An aspartate in a loop of the target, a LytTR family DNA-binding domain-containing protein from Erythrobacteraceae, sits where side chains from two helices of a 73-residue minibinder converge. Every structure and binding outcome described here is computed, and none has been measured.

Target sequence: MSPVRGDDTVRPKAAKLIYRLRTAIGSDLIALEMEDHYVRAHTVLGSELVLMRMRDAVAELDSLEGEQVHRSWWVARDSVTGVKRDGRNVRLQLEGGLEAPVARARLAELKQAGWL

Starting binder: NAELERRKAEVRRLVRIARALIARLEDPDAKRDFSKRLAKAQKLKPKFAVGLIKRIIRLIRERLEEERRRRAQ

Backbone model:
């Protein structure tokens, strides 16, 4: 019995948001940064603005390990290269030289989850 | 301490896996790029290196799958 074509169709491996990005910046997502009515998706190859609310963009990333560490920043867990502390200001250092702030309200939770 | 040594051992294990996978890639640019990323990851504190190397391994596996599909054409 030959398989129907539907059996060759697999669900996308990447999070839904990745399919909105131009091929030139690839699929290797580091972080999302809020910019007014846009979300800037940062990858290892570059960045691109997507016309979405941050809330909606983050919902499309629920299959990818990450956290919204700040009102304006979602960060992929595996993109973190270090943590910088300047008094009460905590920033995650990311691949590609990016830094994302960590909201004060998120510090205890993220420390317990091993982010900090 | 014991936790640090556990993480160092995990980094060494993941590096061996990543290197074996890189060796299977056909595209020399991909081999070079992943090798550089792996080398950078090894310089991080083990706490952060483990996660990053796991990501690198995942990406290499995706690239190997793409190469397999191209060969099947």

That aspartate is the target's D28. It forms salt bridges with the binder's R37, on helix 2, and R55, on helix 3, and touches the binder's L59. Nearby, the binder's R58 pairs with the target's D78, while the binder's F48 and loop residue L44 lie against the target's V80–V83 stretch. Each mutant is made from the best design so far, initially this one, and compared with it.

## Mutant 1: positions 48 and 58

The F48->Y, R58->E mutant should bind the target less avidly than the starting design. Both positions are on helix 3, where F48 packs against the target's V80, T81, G82 and V83, and R58 forms a salt bridge with its D78. The mutant cannot be placed reliably on the target, so its new contacts are unknown. Tyrosine adds a hydroxyl to the packed ring and glutamate would repel D78; either could be responsible.

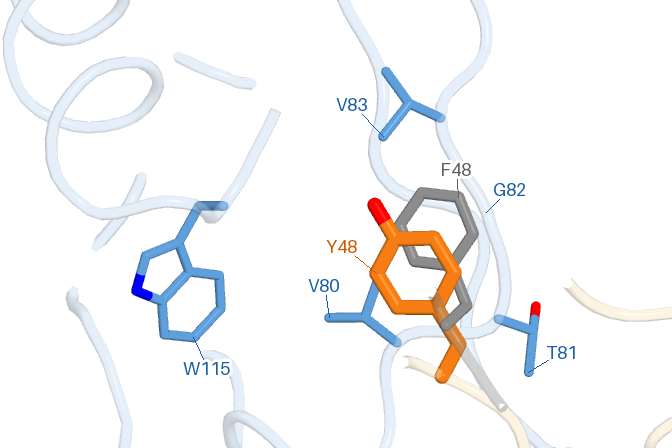
F48->Y is shown beside the target's V80–V83 and W115, with the old side chain gray, the new one orange and target residues blue. Only one of the repeated predictions is pictured each time, with dashes for its possible hydrogen bonds; the description keeps to bonds found in a majority of the models.

## Mutant 2: positions 55 and 58

The binder is altered by R55->H and R58->L, and its predicted grip is thereby loosened. R55 pairs with the target's D28, hydrogen-bonds to the backbone of D28 and L29, and rests on D78, the partner of R58. No dependable bound structure emerges. Histidine is shorter and mostly neutral, and leucine is nonpolar, so the pair probably leaves these aspartates short of positive charge.

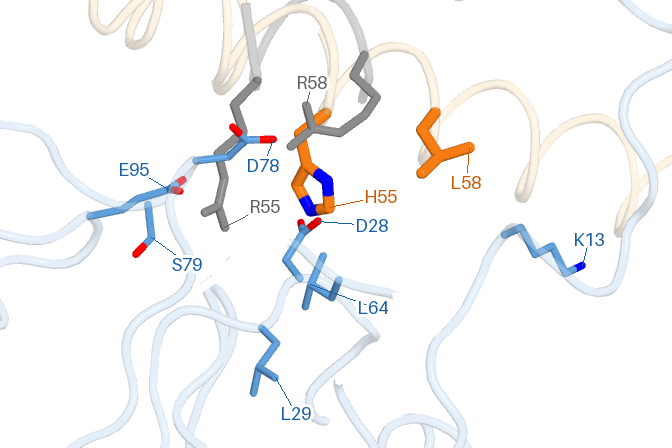
R55->H and R58->L are shown with target residues including D28, L29, D78 and E95.

## Mutant 3: positions 37 and 69

What R37->V with R69->E does to predicted binding is reduce it. R37 reaches from helix 2 to both D28 and E95 of the target, whereas R69, on helix 3, has no lasting contact. The mutant's position is uncertain. Valine cannot form salt bridges, making it the likelier cause, although the swaps are not separated.

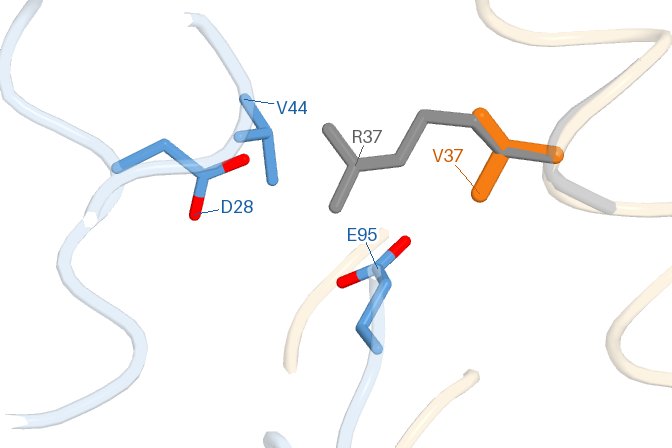
R37->V is overlaid on the earlier design's pose, near the target's D28, V44 and E95.

## Mutant 4: positions 48 and 51

With F48->H and G51->T in place, predicted binding falls. Histidine offers the target's V80–V83 stretch a smaller, more polar ring. Threonine adds a branched side chain, less suited to helices than most, where G51 of helix 3 only grazes the target's D78. Without a trustworthy model of the complex, neither can be singled out, and the starting design stays ahead.

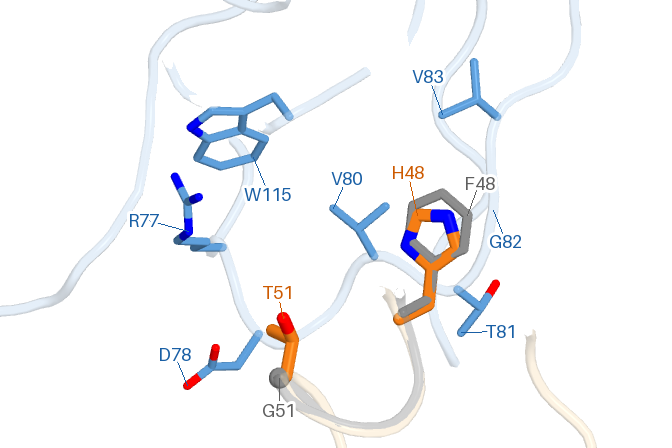
F48->H and G51->T are overlaid on the earlier pose, with target residues including D78 and V80–V83.

## Mutant 5: positions 12 and 52

When introduced into this binder, R12->E and L52->N improve predicted binding. Position 12, on helix 1, makes no steady contact before or after. On helix 3, L52 merely brushes the target's D78, T81 and E95, whereas N52 hydrogen-bonds to the backbone of the target's V80. A small amide plausibly suits these polar surroundings better than leucine, though neither swap is tested alone. Both are carried forward in the new best design.

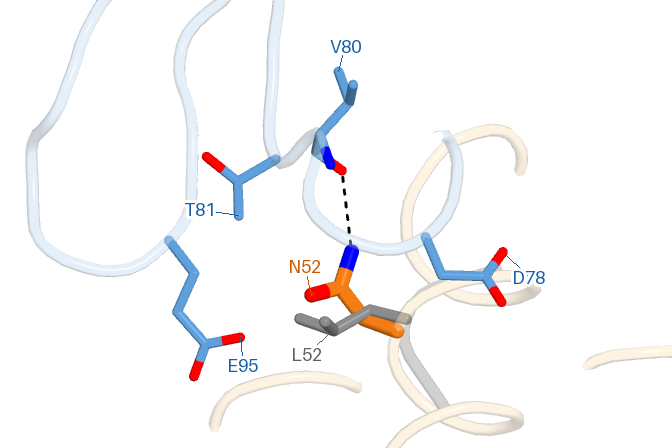
L52->N is shown among the target's D78, V80, T81 and E95.

## Mutant 6: position 7

The R7->D mutant should bind about as well as the best design so far. Neither arginine nor aspartate at this helix 1 position holds a contact with the target, which may explain why reversing the charge matters so little. The swap is not kept.

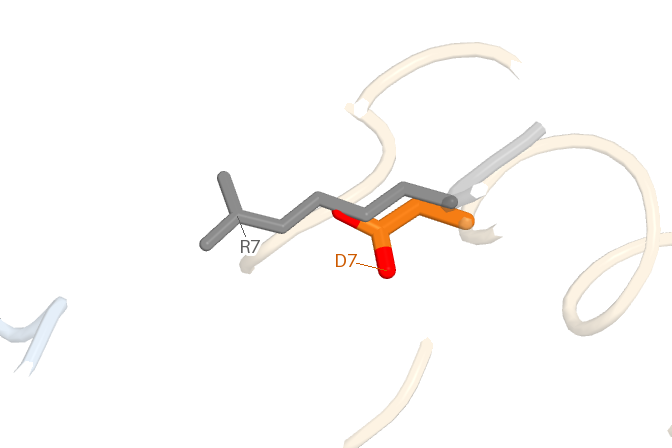
R7->D is shown with no target residue close enough to be drawn.

## Mutant 7: position 48

Altering the binder by F48->N greatly loosens its predicted grip. The ring that covers the target's V80–V83 gives way to a small polar amide, and the binder no longer has a well-defined place on the target. This single swap suggests that packing by F48 is a main support of the interface.

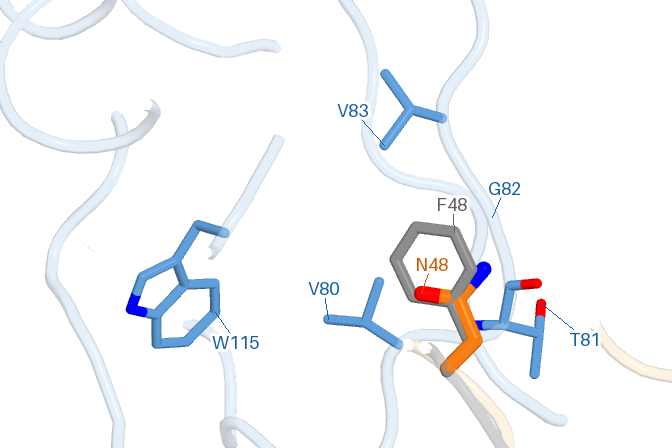
F48->N is overlaid on the earlier pose, beside the target's V80–V83 and W115.

## Mutant 8: positions 47 and 48

The predicted effect of K47->W with F48->Y is to reduce binding. K47, on helix 3, hydrogen-bonds to the backbone of L116, the last residue of the target sequence. Tryptophan is a bulky, uncharged substitute for that flexible amine, but the mutant's contacts cannot be modelled with confidence. Tyrosine at 48 has now appeared in two weaker mutants, each time with another swap, so its own cost remains unknown.

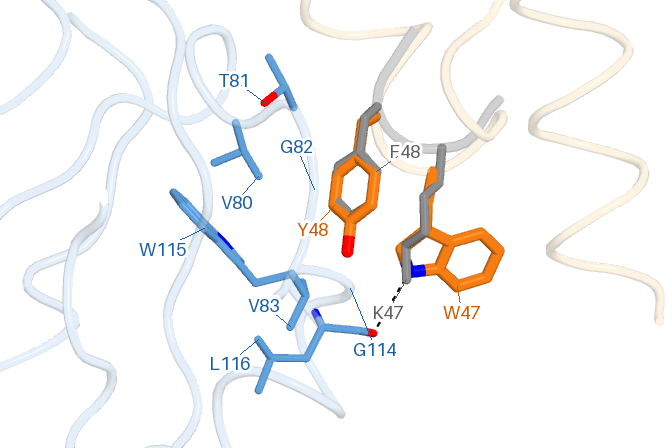
K47->W and F48->Y are shown with the target's V80–V83 and G114–L116.

## Mutant 9: position 37

With R37->W in place, predicted binding falls sharply. Tryptophan is large but has no charge with which to replace the salt bridges to the target's D28 and E95, and no convincing bound arrangement is found. This acidic pair appears to need a positive partner, which bulk alone cannot supply.

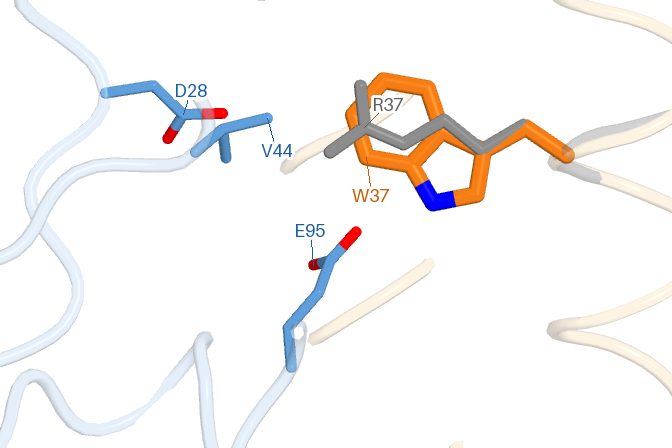
R37->W is overlaid on the earlier pose, near the target's D28, V44 and E95.

## Mutant 10: position 47

Introduced into this binder, K47->E impairs predicted binding. Lysine can donate a hydrogen bond to a backbone oxygen of the target's L116, and an ionized glutamate cannot. The mutant's placement is unresolved, but losing that bond is a reasonable explanation.

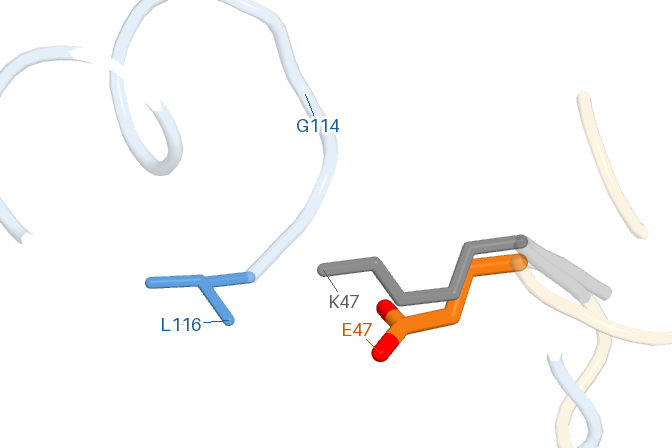
K47->E is shown near the target's G114 and L116.

## Mutant 11: position 48

The F48->M mutant should bind far less avidly than the best design so far. Methionine keeps a hydrophobic side chain for the target's V80–V83, yet the complex loses its clear geometry. Hydrophobicity alone therefore seems insufficient. A flat, rigid ring may lie across this strand, with its glycine at G82, better than a flexible chain can.

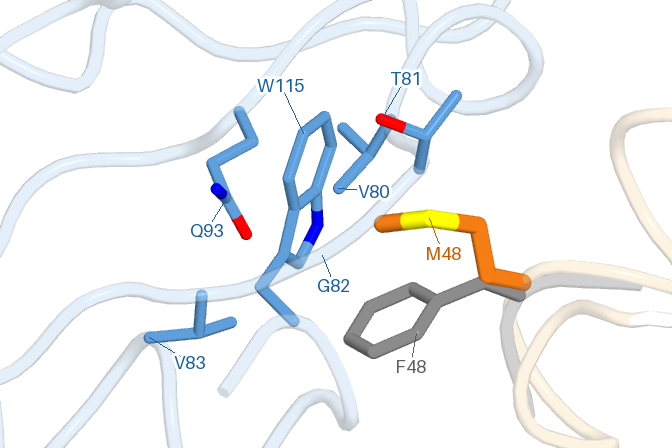
F48->M is overlaid on the earlier pose, with the target's V80–V83, Q93 and W115.

## Mutant 12: positions 37 and 47

The binder is altered by R37->H and K47->I, which loosen its predicted grip. Histidine lacks the reach and dependable charge that R37 brings to the target's D28 and E95, and isoleucine's side chain cannot hydrogen-bond to the target's L116. The modelled orientation is unreliable, and either loss could contribute.

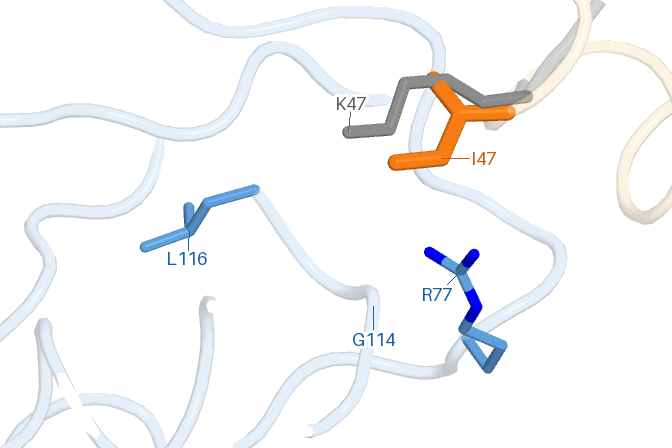
K47->I is shown with the target's R77, G114 and L116.

## Mutant 13: positions 37 and 48

What R37->S with F48->L does to predicted binding is reduce it greatly. Serine is short and uncharged where arginine bridged the target's D28 and E95, and leucine offers V80–V83 no aromatic face. No stable placement is found. The cost cannot be divided between the swaps, but it agrees with the single mutants at both positions.

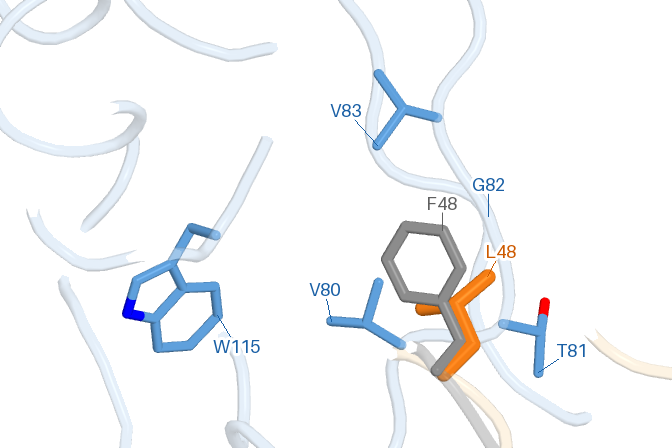
F48->L is overlaid on the earlier pose, beside the target's V80–V83 and W115.

## Mutant 14: positions 47 and 58

With K47->R and R58->K in place, predicted binding falls steeply. Both swaps preserve positive charge, so in principle the contacts with the target's L116 and D78 could survive, yet the mutant has no credible bound model. The known contacts do not explain so large a drop. Exact length and hydrogen-bonding geometry may matter at one position or both.

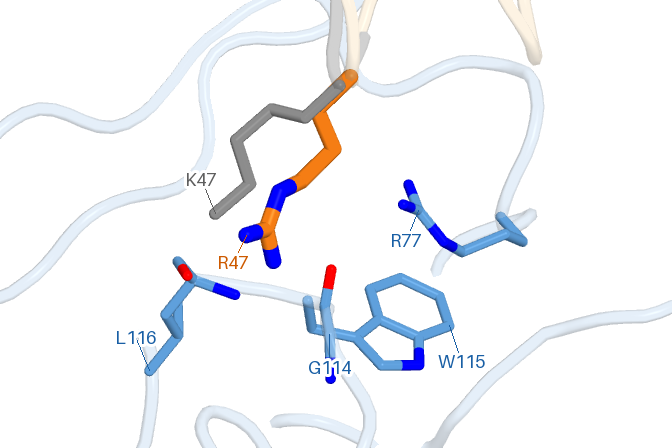
K47->R is overlaid on the earlier pose, with the target's R77 and G114–L116.

## Mutant 15: position 59

When introduced into this binder, L59->S greatly improves predicted binding. On helix 3, leucine presses a nonpolar side chain against the target's charged D28, whereas serine hydrogen-bonds to it. The binder's E62 also gains a hydrogen bond to the target's S27. The likely lesson is that a carboxylate is better met by a hydroxyl than covered by hydrocarbon. S59 joins E12 and N52 in the new best design.

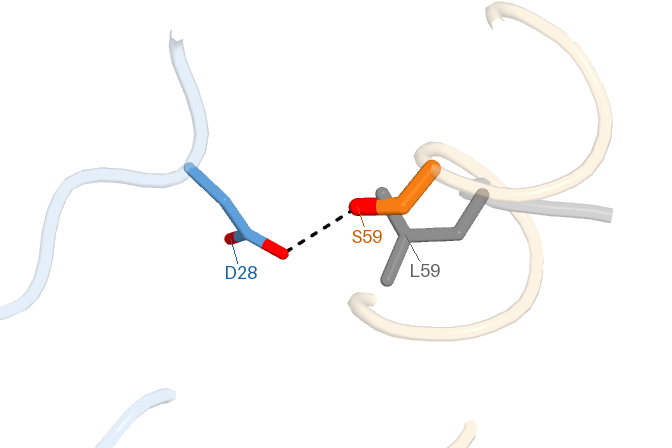
L59->S is shown beside the target's D28.

## Mutant 16: positions 17 and 33

The I17->E, D33->H mutant should bind more avidly than the best design so far. Position 17, on helix 1, has no steady contact in either form. D33, on helix 2, has none either, but H33 lightly touches the target's V44 and L45. Such slight contact hardly explains the gain. Removing a negative charge from the helix that faces an acidic patch might help, but neither swap is isolated. Both are carried forward.

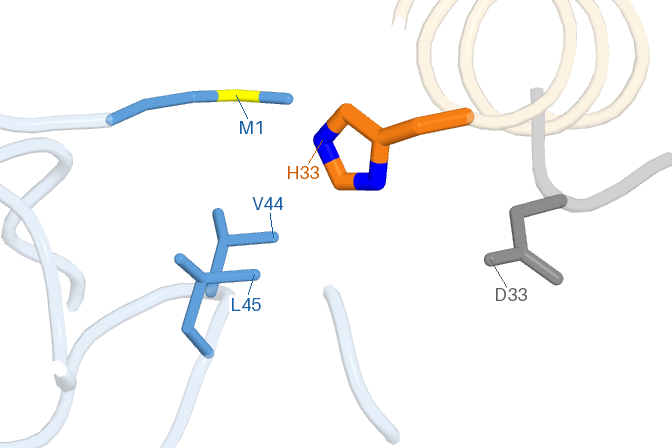
D33->H is shown with the target's M1, V44 and L45.

## Mutant 17: positions 7 and 51

Altering the binder by R7->D and G51->P loosens its predicted grip. Position 7 stays clear of the target. P51 packs against the target's D78, which glycine only skims, and the binder's R55 gains a salt bridge with D78 and a hydrogen bond to the backbone of the target's L29. These added contacts do not explain the decline. Since R7->D changed little in an earlier design, suspicion falls on proline, which lacks a backbone NH and may strain helix 3.

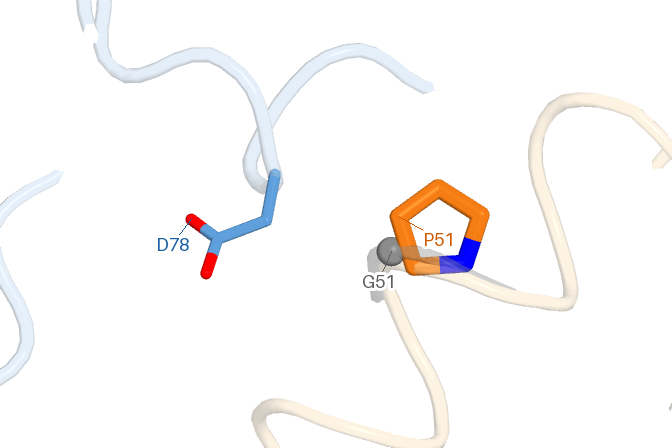
G51->P is shown beside the target's D78.

## Mutant 18: positions 51 and 52

The predicted effect of G51->P with N52->R is to reduce binding greatly. N52 by now hydrogen-bonds to the backbone of both D78 and V80 of the target. R52 keeps the D78 bond and rests against the target's E95, but loses the V80 bond. P51 again packs on D78, while the binder's R55 gains a salt bridge there and loses contact with the target's S79. The missing backbone bond may compound strain from proline, and neither swap is kept.

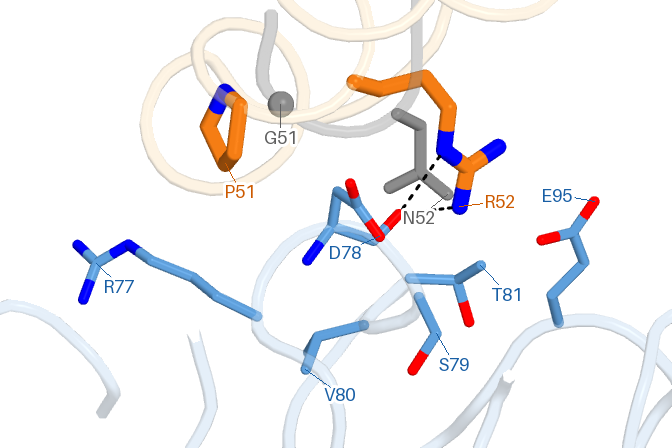
G51->P and N52->R are shown with the target's R77–T81 and E95.

## What this target wants

The best design overall is mutant 16, which carries R12->E, I17->E, D33->H, L52->N and L59->S. It is predicted to bind far better than the starting design, through a confidently modelled interface.

Final binder: NAELERRKAEVERLVREARALIARLEDPDAKRHFSKRLAKAQKLKPKFAVGNIKRIIRSIRERLEEERRRRAQ

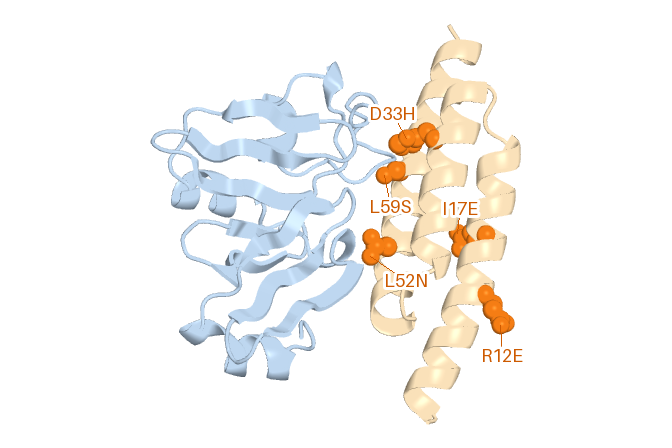
The final complex is shown with the target pale blue, the binder pale orange and side chains that differ from the start as orange spheres.

The predictions favor long, positive side chains facing the target's acidic residues. The binder's R37 and R55 each pair with D28 and E95, and R58 pairs with D78. R37 also packs on the target's V44, while R55 lies against D78 and S79 and bonds to the D78 backbone. The evidence is clearest for R37, since R55 and R58 are only ever changed alongside another residue.

Between these charges, the predictions favor small polar side chains on the binder: serine at 59 for the target's D28 and, less certainly, asparagine at 52 for the backbone of D78 and V80. They favor phenylalanine at 48 across the target's V80–V83, with the binder's L44 beside it on T81, and lysine at 47 for the backbone of the target's L116.

They disfavor replacing F48, even with another hydrophobic residue, removing the charge at 37, putting an acid at 47 or leaving leucine against the target's D28. Every mutant that replaces the binder's G51 is also predicted to bind less well, always with a second swap, so glycine remains the safer choice there.